# Side-chain swaps in a minibinder against a DUF5615 protein

The target is a DUF5615 domain-containing protein, and the sequence used here may be a single domain of it.

Target sequence: MKFVVDAQLPPSLADWLKTQGFDADHVSSLLSLDASDDDIWRLARTERRIIVTKDRDFALWASDRREGPQVVWLRIGNATTRSLLIWLTPKWPLIQDRLNEGVHLIEVRA

Starting minibinder, 69 residues: MTQDEREARFYRQLAKRYRRRVRRKRAAGLAGTPSLRRDEQILRDALVLLRYYERRAAIEARGEDPQQQ

In silico complex, binder last:
């Protein structure tokens, strides 16, 4: 599985995904800092990347598009990188199972 | 560069991006819209985390443990 981590999330989340055995990049390493959400969507589509985001707009786009990239929507408030990873780690096995099943939108609640 | 310094750099850049977006949307007459309110919240959140990581980095530069605050 190949991931792109959205601009609002810390680059360390992409590093964490790499420690889990995935190909993952933060969007800042792939596109300019002022890239639009549309640019990120097109990149993910073209490169067959799963989008990891806090942004509801990507979640809405995923629910409307059968052939778009898969989206992992992290519904967590403002959190340090450490708190984010502590919260995400125990949830990841189920998230991965849903991605492997071809689910287009995985909503991860707090 | 320490991890706290990297985090501070990230949130400084994020705050710069969203400050510019907020300024542009206000100039475009979008005050009171959900779109502008969302960008303002992202900016506020980024600034909170920026201050957090800057404080930790400053403590580390003095040779102290930032967990002790």
């Amino acid at each position: 599985m190949k991931f792109v981590v959205d601009a609002q999330l810390p680059p360390s989340l992409a590093d964490w995904l790499k420690t889990q055995g995935f190909d993952a990049d933060h969007v800042s390493s792939l596109l300019s800092l002022d890239a639009s959400d549309d640019d990120i969507w097109r990149l993910a589509r073209t490169e067959r990347r799963i989008i990891v985001t806090k942004d509801r707009d990507f979640a809405l786009w995923a629910s409307d598009r059968r052939e778009g990239p898969q989206v992992v929507w992290l519904r967590i408030g403002n959190a340090t990188t450490r708190s984010l990873l502590i919260w995400l780690t125990p949830k990841w096995p189920l998230i991965q199972d849903r991605l492997n099943e071809g689910v287009h939108l995985i909503e991860v609640r707090a | 560069m320490t991890q706290d310094e990297r985090e501070a750099r990230f949130y400084r850049q994020l705050a710069k991006r969203y400050r510019r977006r907020v300024r542009r949307k206000r100039a475009a007459g979008l005050a009171g819209t959900p779109s502008l309110r969302r960008d303002e919240q992202i900016l506020r959140d980024a600034l909170v985390l920026l201050r957090y990581y800057e404080r930790r980095a400053a403590i580390e530069a003095r040779g102290e443990d930032p967990q002790q605050q």

The site consists largely of loops. Binder helix 1 meets target L9, P10, P11 and S12 and reaches L33, A35 and T81. Binder helix 2 meets target Q8, D55 and the stretch from N78 to T81.

Nothing was measured in an assay: all structures and effects on binding are model predictions. Each variant is built on, and compared with, the best design so far, called the baseline. Swaps always refer to binder residues.

## 1. F10L

Does F10L weaken or strengthen the binder's grip on the target?

Result: It greatly weakens the predicted grip, so F10 stays. In helix 1, F10 rests against target L9, P10 and P11. With leucine there, the binder cannot be placed reliably. A broad aromatic ring probably covers this nonpolar, proline-rich patch better than a smaller branched side chain.

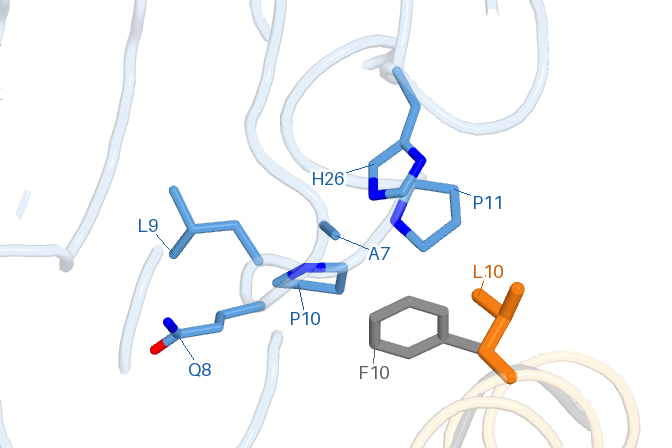
F10L is laid onto the earlier design's pose, with the old side chain gray, the new one orange, and target A7, Q8, L9, P10, P11 and H26 blue. Here and below, any dashes link polar atoms that lie close in one sampled model; the text counts only contacts that most of the models share.

## 2. R38K

How does R38K compare with the baseline?

Result: It is predicted to outperform it by a wide margin and becomes the baseline. In helix 2, R38 forms a salt bridge with target D55, while K38 bridges to both D55 and D57. The charge is unchanged, so the shorter lysine presumably positions it better among these acidic groups.

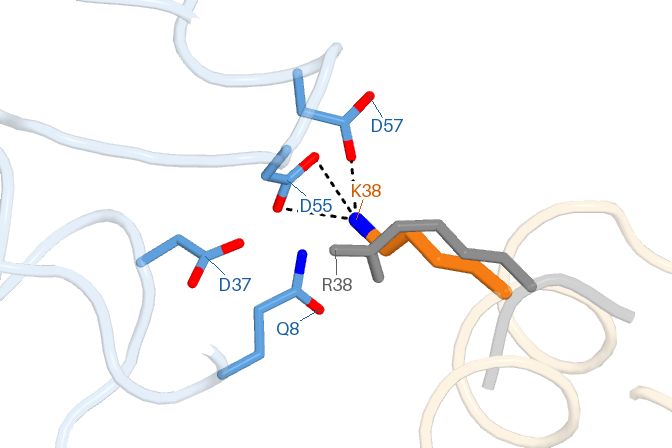
R38K is shown with target Q8, D37, D55 and D57.

## 3. E7F/D45Y

Is E7F/D45Y positive, negative or null for affinity?

Result: Strongly negative, by prediction, and the baseline stands. Binder E7 hydrogen-bonds to target S12 and T81, while binder D45 lies against target N78 and makes a backbone hydrogen bond with it. The variant has no trustworthy docked structure. Bulky rings may suit these polar sites poorly, but neither swap can be singled out.

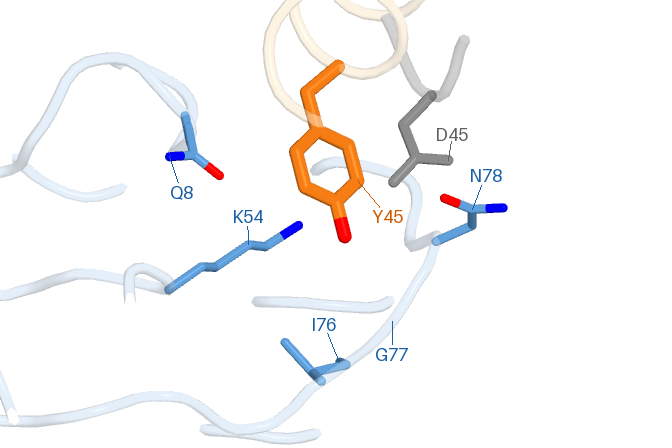
D45Y is shown with target Q8, K54, I76, G77 and N78.

## 4. L36A/K38R/V48S

Is L36A/K38R/V48S expected to enhance or reduce affinity?

Result: It is expected to reduce it, and is set aside. The restored R38 pairs with target D57 but loses D55. Binder position 36 has no lasting target contact and position 48 only grazes target N78, before and after. Given variant 2, the return to arginine is the likeliest cause.

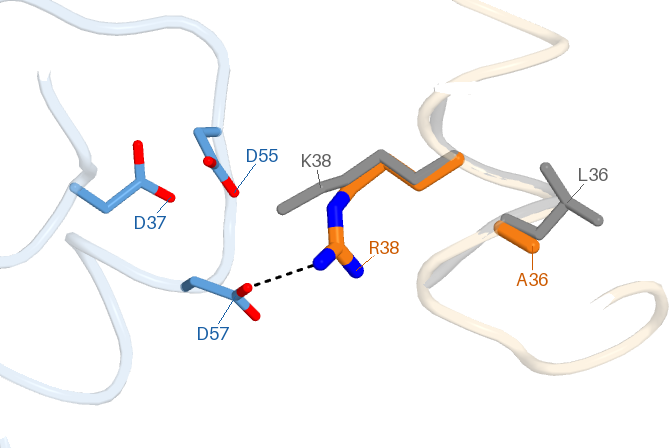
K38R and L36A are shown with target D37, D55 and D57.

## 5. K38E/D45T

At a best estimate, does K38E/D45T strengthen, weaken or preserve binding?

Result: It weakens binding severely, by the computed estimate, and is dropped. No dependable binding arrangement emerges. Glutamate puts negative charge where K38 paired with target D55 and D57, so repulsion is plausible. D45T may also disturb the contact with target N78.

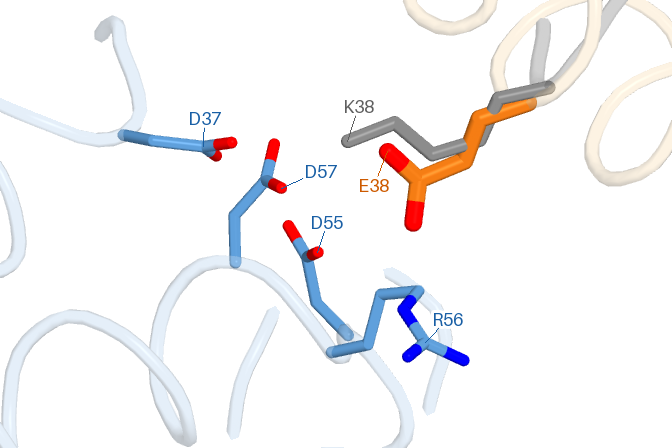
K38E is shown with target D37, D55, R56 and D57.

## 6. R17H/E54A

Does R17H/E54A weaken the interaction?

Result: No, the modelled interaction is essentially unaffected, and the baseline is retained. In that baseline, R17 of helix 1 leans on target L33. H17 keeps this contact and adds target D34, while binder F10 picks up target H26, yet these additions bring no evident benefit. Binder position 54 has no consistent partner on the target either way.

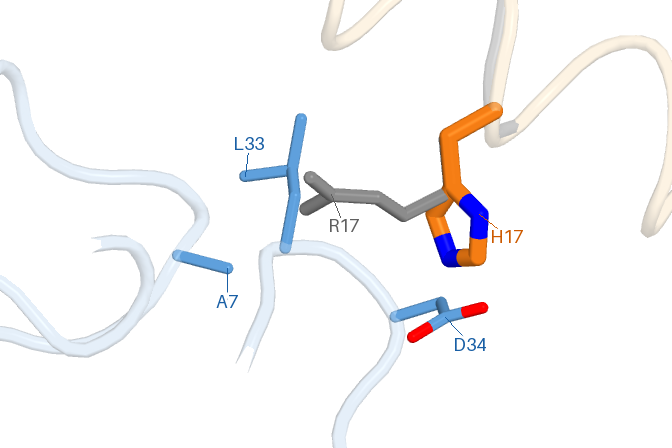
R17H is shown with target A7, L33 and D34.

## 7. R24A

Does R24A loosen or tighten the binder's grip?

Result: Neither, as the predicted grip is about the same, and the swap is not kept. Neither arginine nor alanine at this helix 1 position stays in touch with the target, which probably explains the indifference.

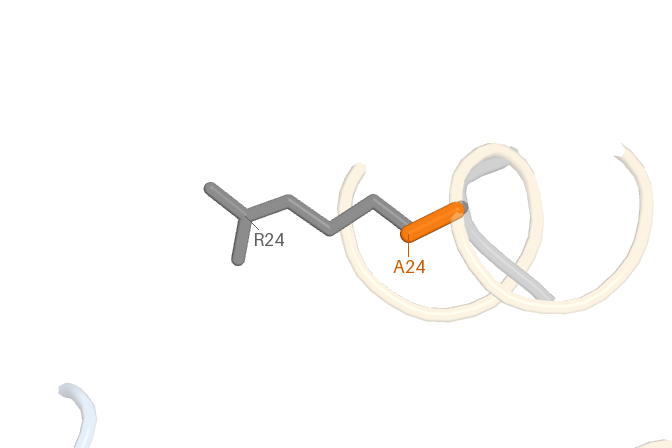
R24A is shown with no target residue near enough to draw.

## 8. Y53L

How does Y53L fare against the baseline?

Result: It is predicted to fall far short, so Y53 stays. This helix 2 tyrosine sits against target T80 and hydrogen-bonds to the backbone of T81. Leucine, shorter and without a hydroxyl, only brushes T80.

Elsewhere, binder Q3 and E7 lose their bonds to target S12, and binder L49 loses target T80, although E7 gains contacts with T80 and T81. The tyrosine seems to hold this end of the interface in register.

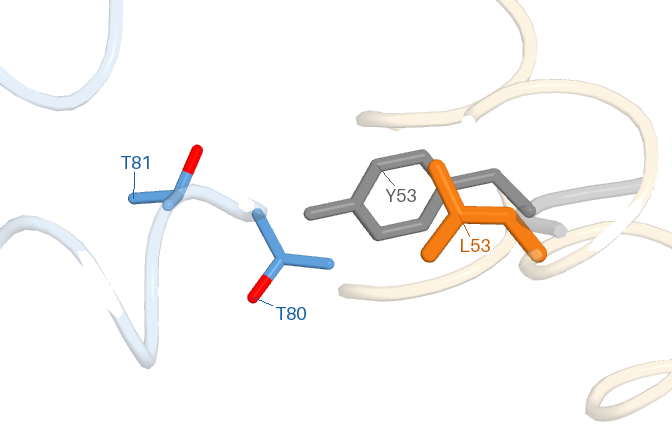
Y53L is shown with target T80 and T81.

## 9. L14F/R17Y

Would you rate L14F/R17Y as positive, negative or null for affinity?

Result: Heavily negative in the prediction, and neither swap is kept. In the baseline, L14 skims target A7 and Q8, and R17 rests on target L33. The variant's placement is too uncertain to assign contacts. Rigid rings a helical turn apart might crowd these loops, though their separate effects are unknown.

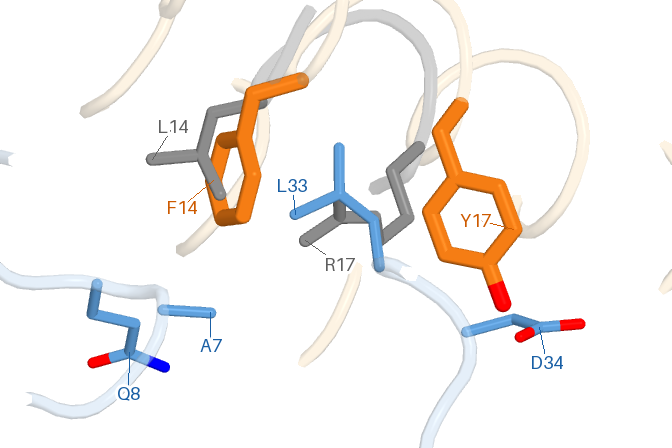
R17Y and L14F are shown with target A7, Q8, L33 and D34.

## 10. F10Y/L49I

Should F10Y/L49I enhance affinity or reduce it?

Result: It is expected to reduce it sharply, and the baseline holds. The binder finds no convincing position. Tyrosine brings a polar hydroxyl to the ring that met target L9, P10 and P11, while isoleucine reshapes the side chain that met target N78, A79 and T80. Either swap could spoil a close fit, despite looking conservative.

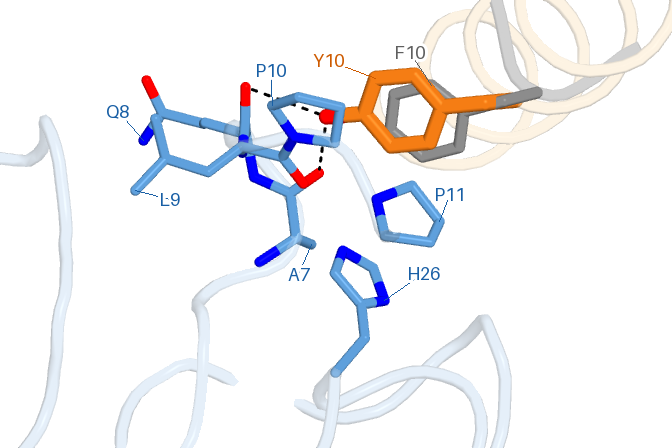
F10Y is shown with target A7, Q8, L9, P10, P11 and H26.

## 11. R17K/L49F

Is R17K/L49F likeliest to strengthen, weaken or preserve binding?

Result: It greatly weakens computed binding and is discarded. K17 keeps target L33, adds A7, and hydrogen-bonds to the backbones of L33 and A35. F49 touches target N78, A79 and T80, as leucine did. Binder L14 and K16 also gain packing.

However, binder Y53 loses its packing against target T80, and binder D45 trades its backbone hydrogen bond with target N78 for another bond to that residue. The larger F49 may displace its helix 2 neighbours, but the contacts do not clearly explain so large a loss.

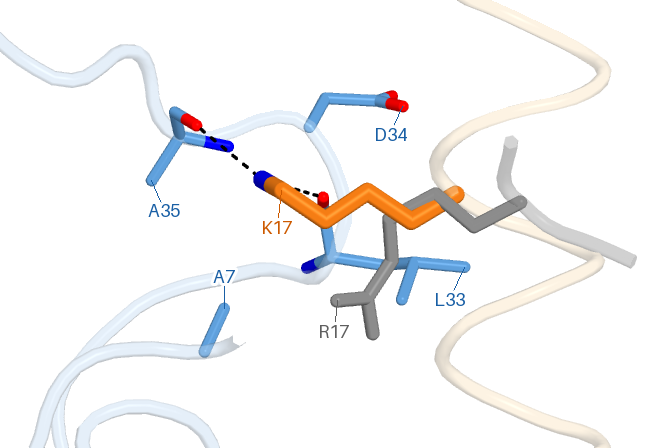
R17K is shown with target A7, L33, D34 and A35.

## 12. L14V

Does L14V weaken the interaction between binder and target?

Result: Yes, the modelled interaction is much weaker, so L14 stays. Leucine lightly touches target A7 and Q8, and valine grazes only A7. That small difference hardly explains the outcome. Valine's shorter reach and lower preference for helices may both contribute.

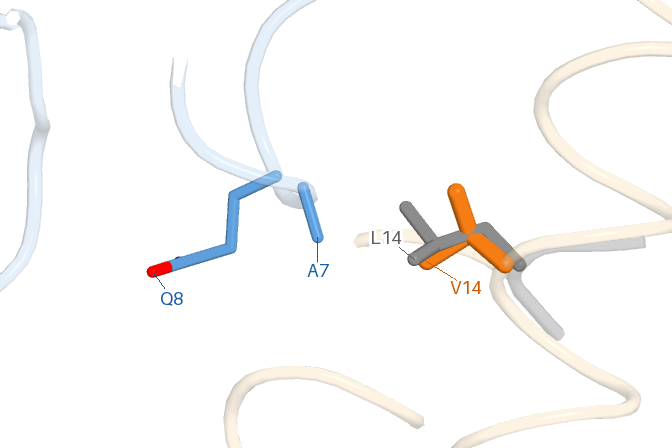
L14V is shown with target A7 and Q8.

## 13. Y18R/V48D

Does Y18R/V48D weaken or strengthen the binder's hold?

Result: It strengthens the predicted hold, and both swaps enter the baseline. In helix 1, Y18 had no stable target contact, whereas R18 hydrogen-bonds to the backbone of target L33. D48, like valine, only skims target N78.

Packing also appears between binder F10 and target H26, binder L14 and target L33, and binder R17 and target D34. This suggests that arginine, a long hydrogen-bond donor, helps seat helix 1, although the credit belongs to the pair.

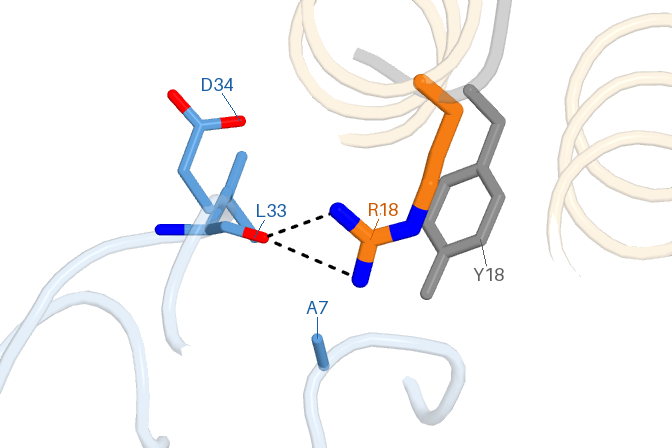
Y18R is shown with target A7, L33 and D34.

## 14. L14R

How does L14R measure up to the baseline?

Result: It is predicted to underperform badly and is not kept. L14 now lies against target L33. Arginine instead contacts target Q8 and hydrogen-bonds to the backbone of A7, while binder R21 loses its bonds to the backbones of target D34 and A35. The new bond apparently cannot repay a poorer fit along that loop.

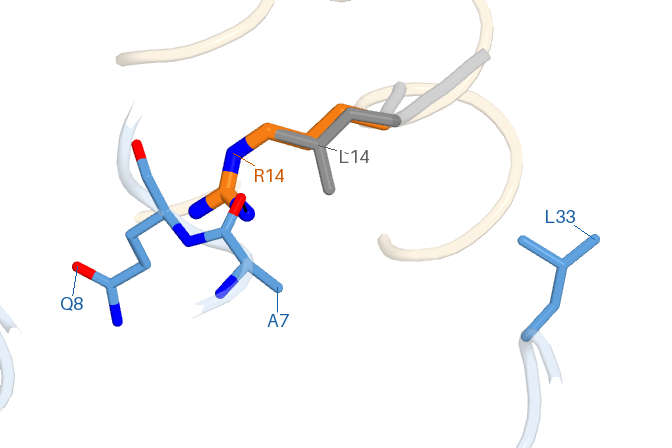
L14R is shown with target A7, Q8 and L33.

## 15. E7I/Q13W

Is the effect of E7I/Q13W on affinity positive, negative or null?

Result: Strongly negative, as modelled, leaving the baseline in place. Q13 hardly reached target L33, while W13 spreads over A7, H26, S28 and L33. But the isoleucine side chain cannot replace E7's hydrogen bonds to target S12 and T81. Binder Q3 also loses S12, and binder L14 and R17 shift partners. The lost polar bonds may outweigh the added packing, or the tryptophan may itself push helix 1 out of place.

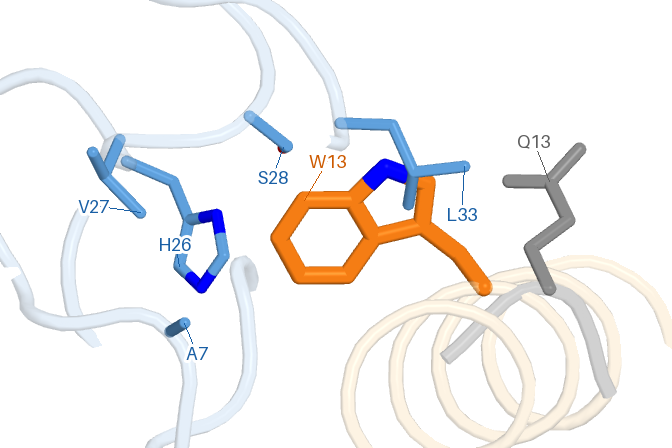
Q13W is shown with target A7, H26, V27, S28 and L33.

## 16. R17H/L36A/Q67D

Is R17H/L36A/Q67D expected to raise or lower affinity?

Result: It is expected to raise it, and all three swaps are carried forward. H17 keeps arginine's packing against target L33 and D34 but gives up the salt bridge to D34, which binder R21 now makes. Binder positions 36 and 67 have no regular target contact before or after.

Handing D34 to R21 may help, but no swap is isolated here. R17H and L36A each appeared earlier, with other partners and another baseline, in variants that brought no gain.

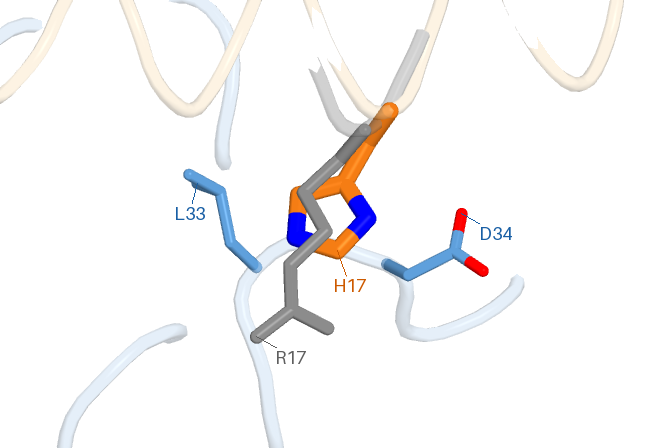
R17H is shown with target L33 and D34.

## 17. D45L

Would you estimate that D45L strengthens, weakens or preserves binding?

Result: It weakens predicted binding by a large margin, so D45 stays. Leucine still touches target N78, but the backbone hydrogen bond disappears. Binder L49 also loses its packing against N78, and binder Y53 against target T80. The small, polar aspartate probably lets helix 2 settle against this loop in a way leucine does not.

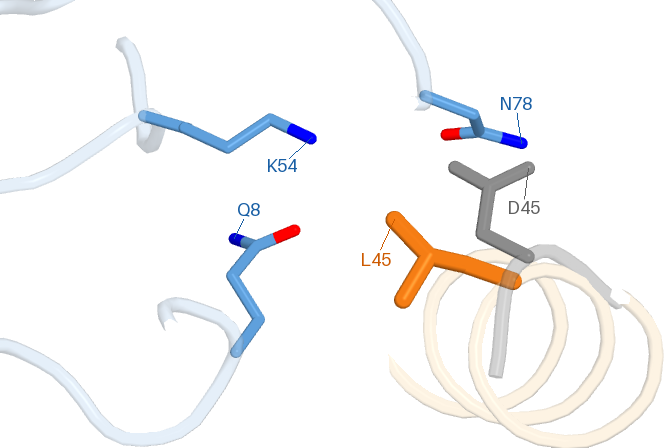
D45L is shown with target Q8, K54 and N78.

## What this target wants from a binder

The best design overall is variant 16, which carries R17H/Y18R/L36A/R38K/V48D/Q67D relative to the start. It is predicted to bind far better than the starting design, and its interface is modelled with confidence.

Final sequence: MTQDEREARFYRQLAKHRRRRVRRKRAAGLAGTPSARKDEQILRDALDLLRYYERRAAIEARGEDPDQQ

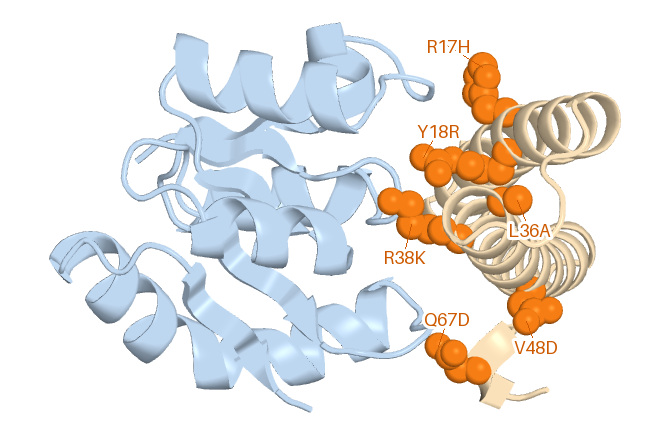
The whole final complex is shown with the target pale blue, the binder pale orange, and the side chains that differ from the start as orange spheres.

On helix 1, the predictions favor phenylalanine at position 10, covering target L9, P10, P11, H26 and L33, and polar Q3 and E7 bonding to target S12, with E7 also reaching T81. Along the target's L33 to A35 loop, they favor leucine at 14, accept histidine at 17, and place R21 against D34 and the loop backbone. R18 arrived in an improved variant but is not among the final design's main contacts.

On helix 2, they favor lysine at 38, the only gain traced to a single swap, which finally pairs with target D37, D55 and D57. Binder I42 meets target Q8 and binder Y52 meets target T80, though neither was varied. The target's N78 to T81 stretch is best served by aspartate at 45, leucine at 49 and tyrosine at 53.

The predictions argue against leucine at 10, 45 or 53, valine or arginine at 14, and arginine at 38. Less directly, the combined swaps warn against negative charge at 38, nonpolar residues at 7, and reshaping L49. Added bulk or new contacts at one position offer little predicted benefit when established contacts nearby are lost.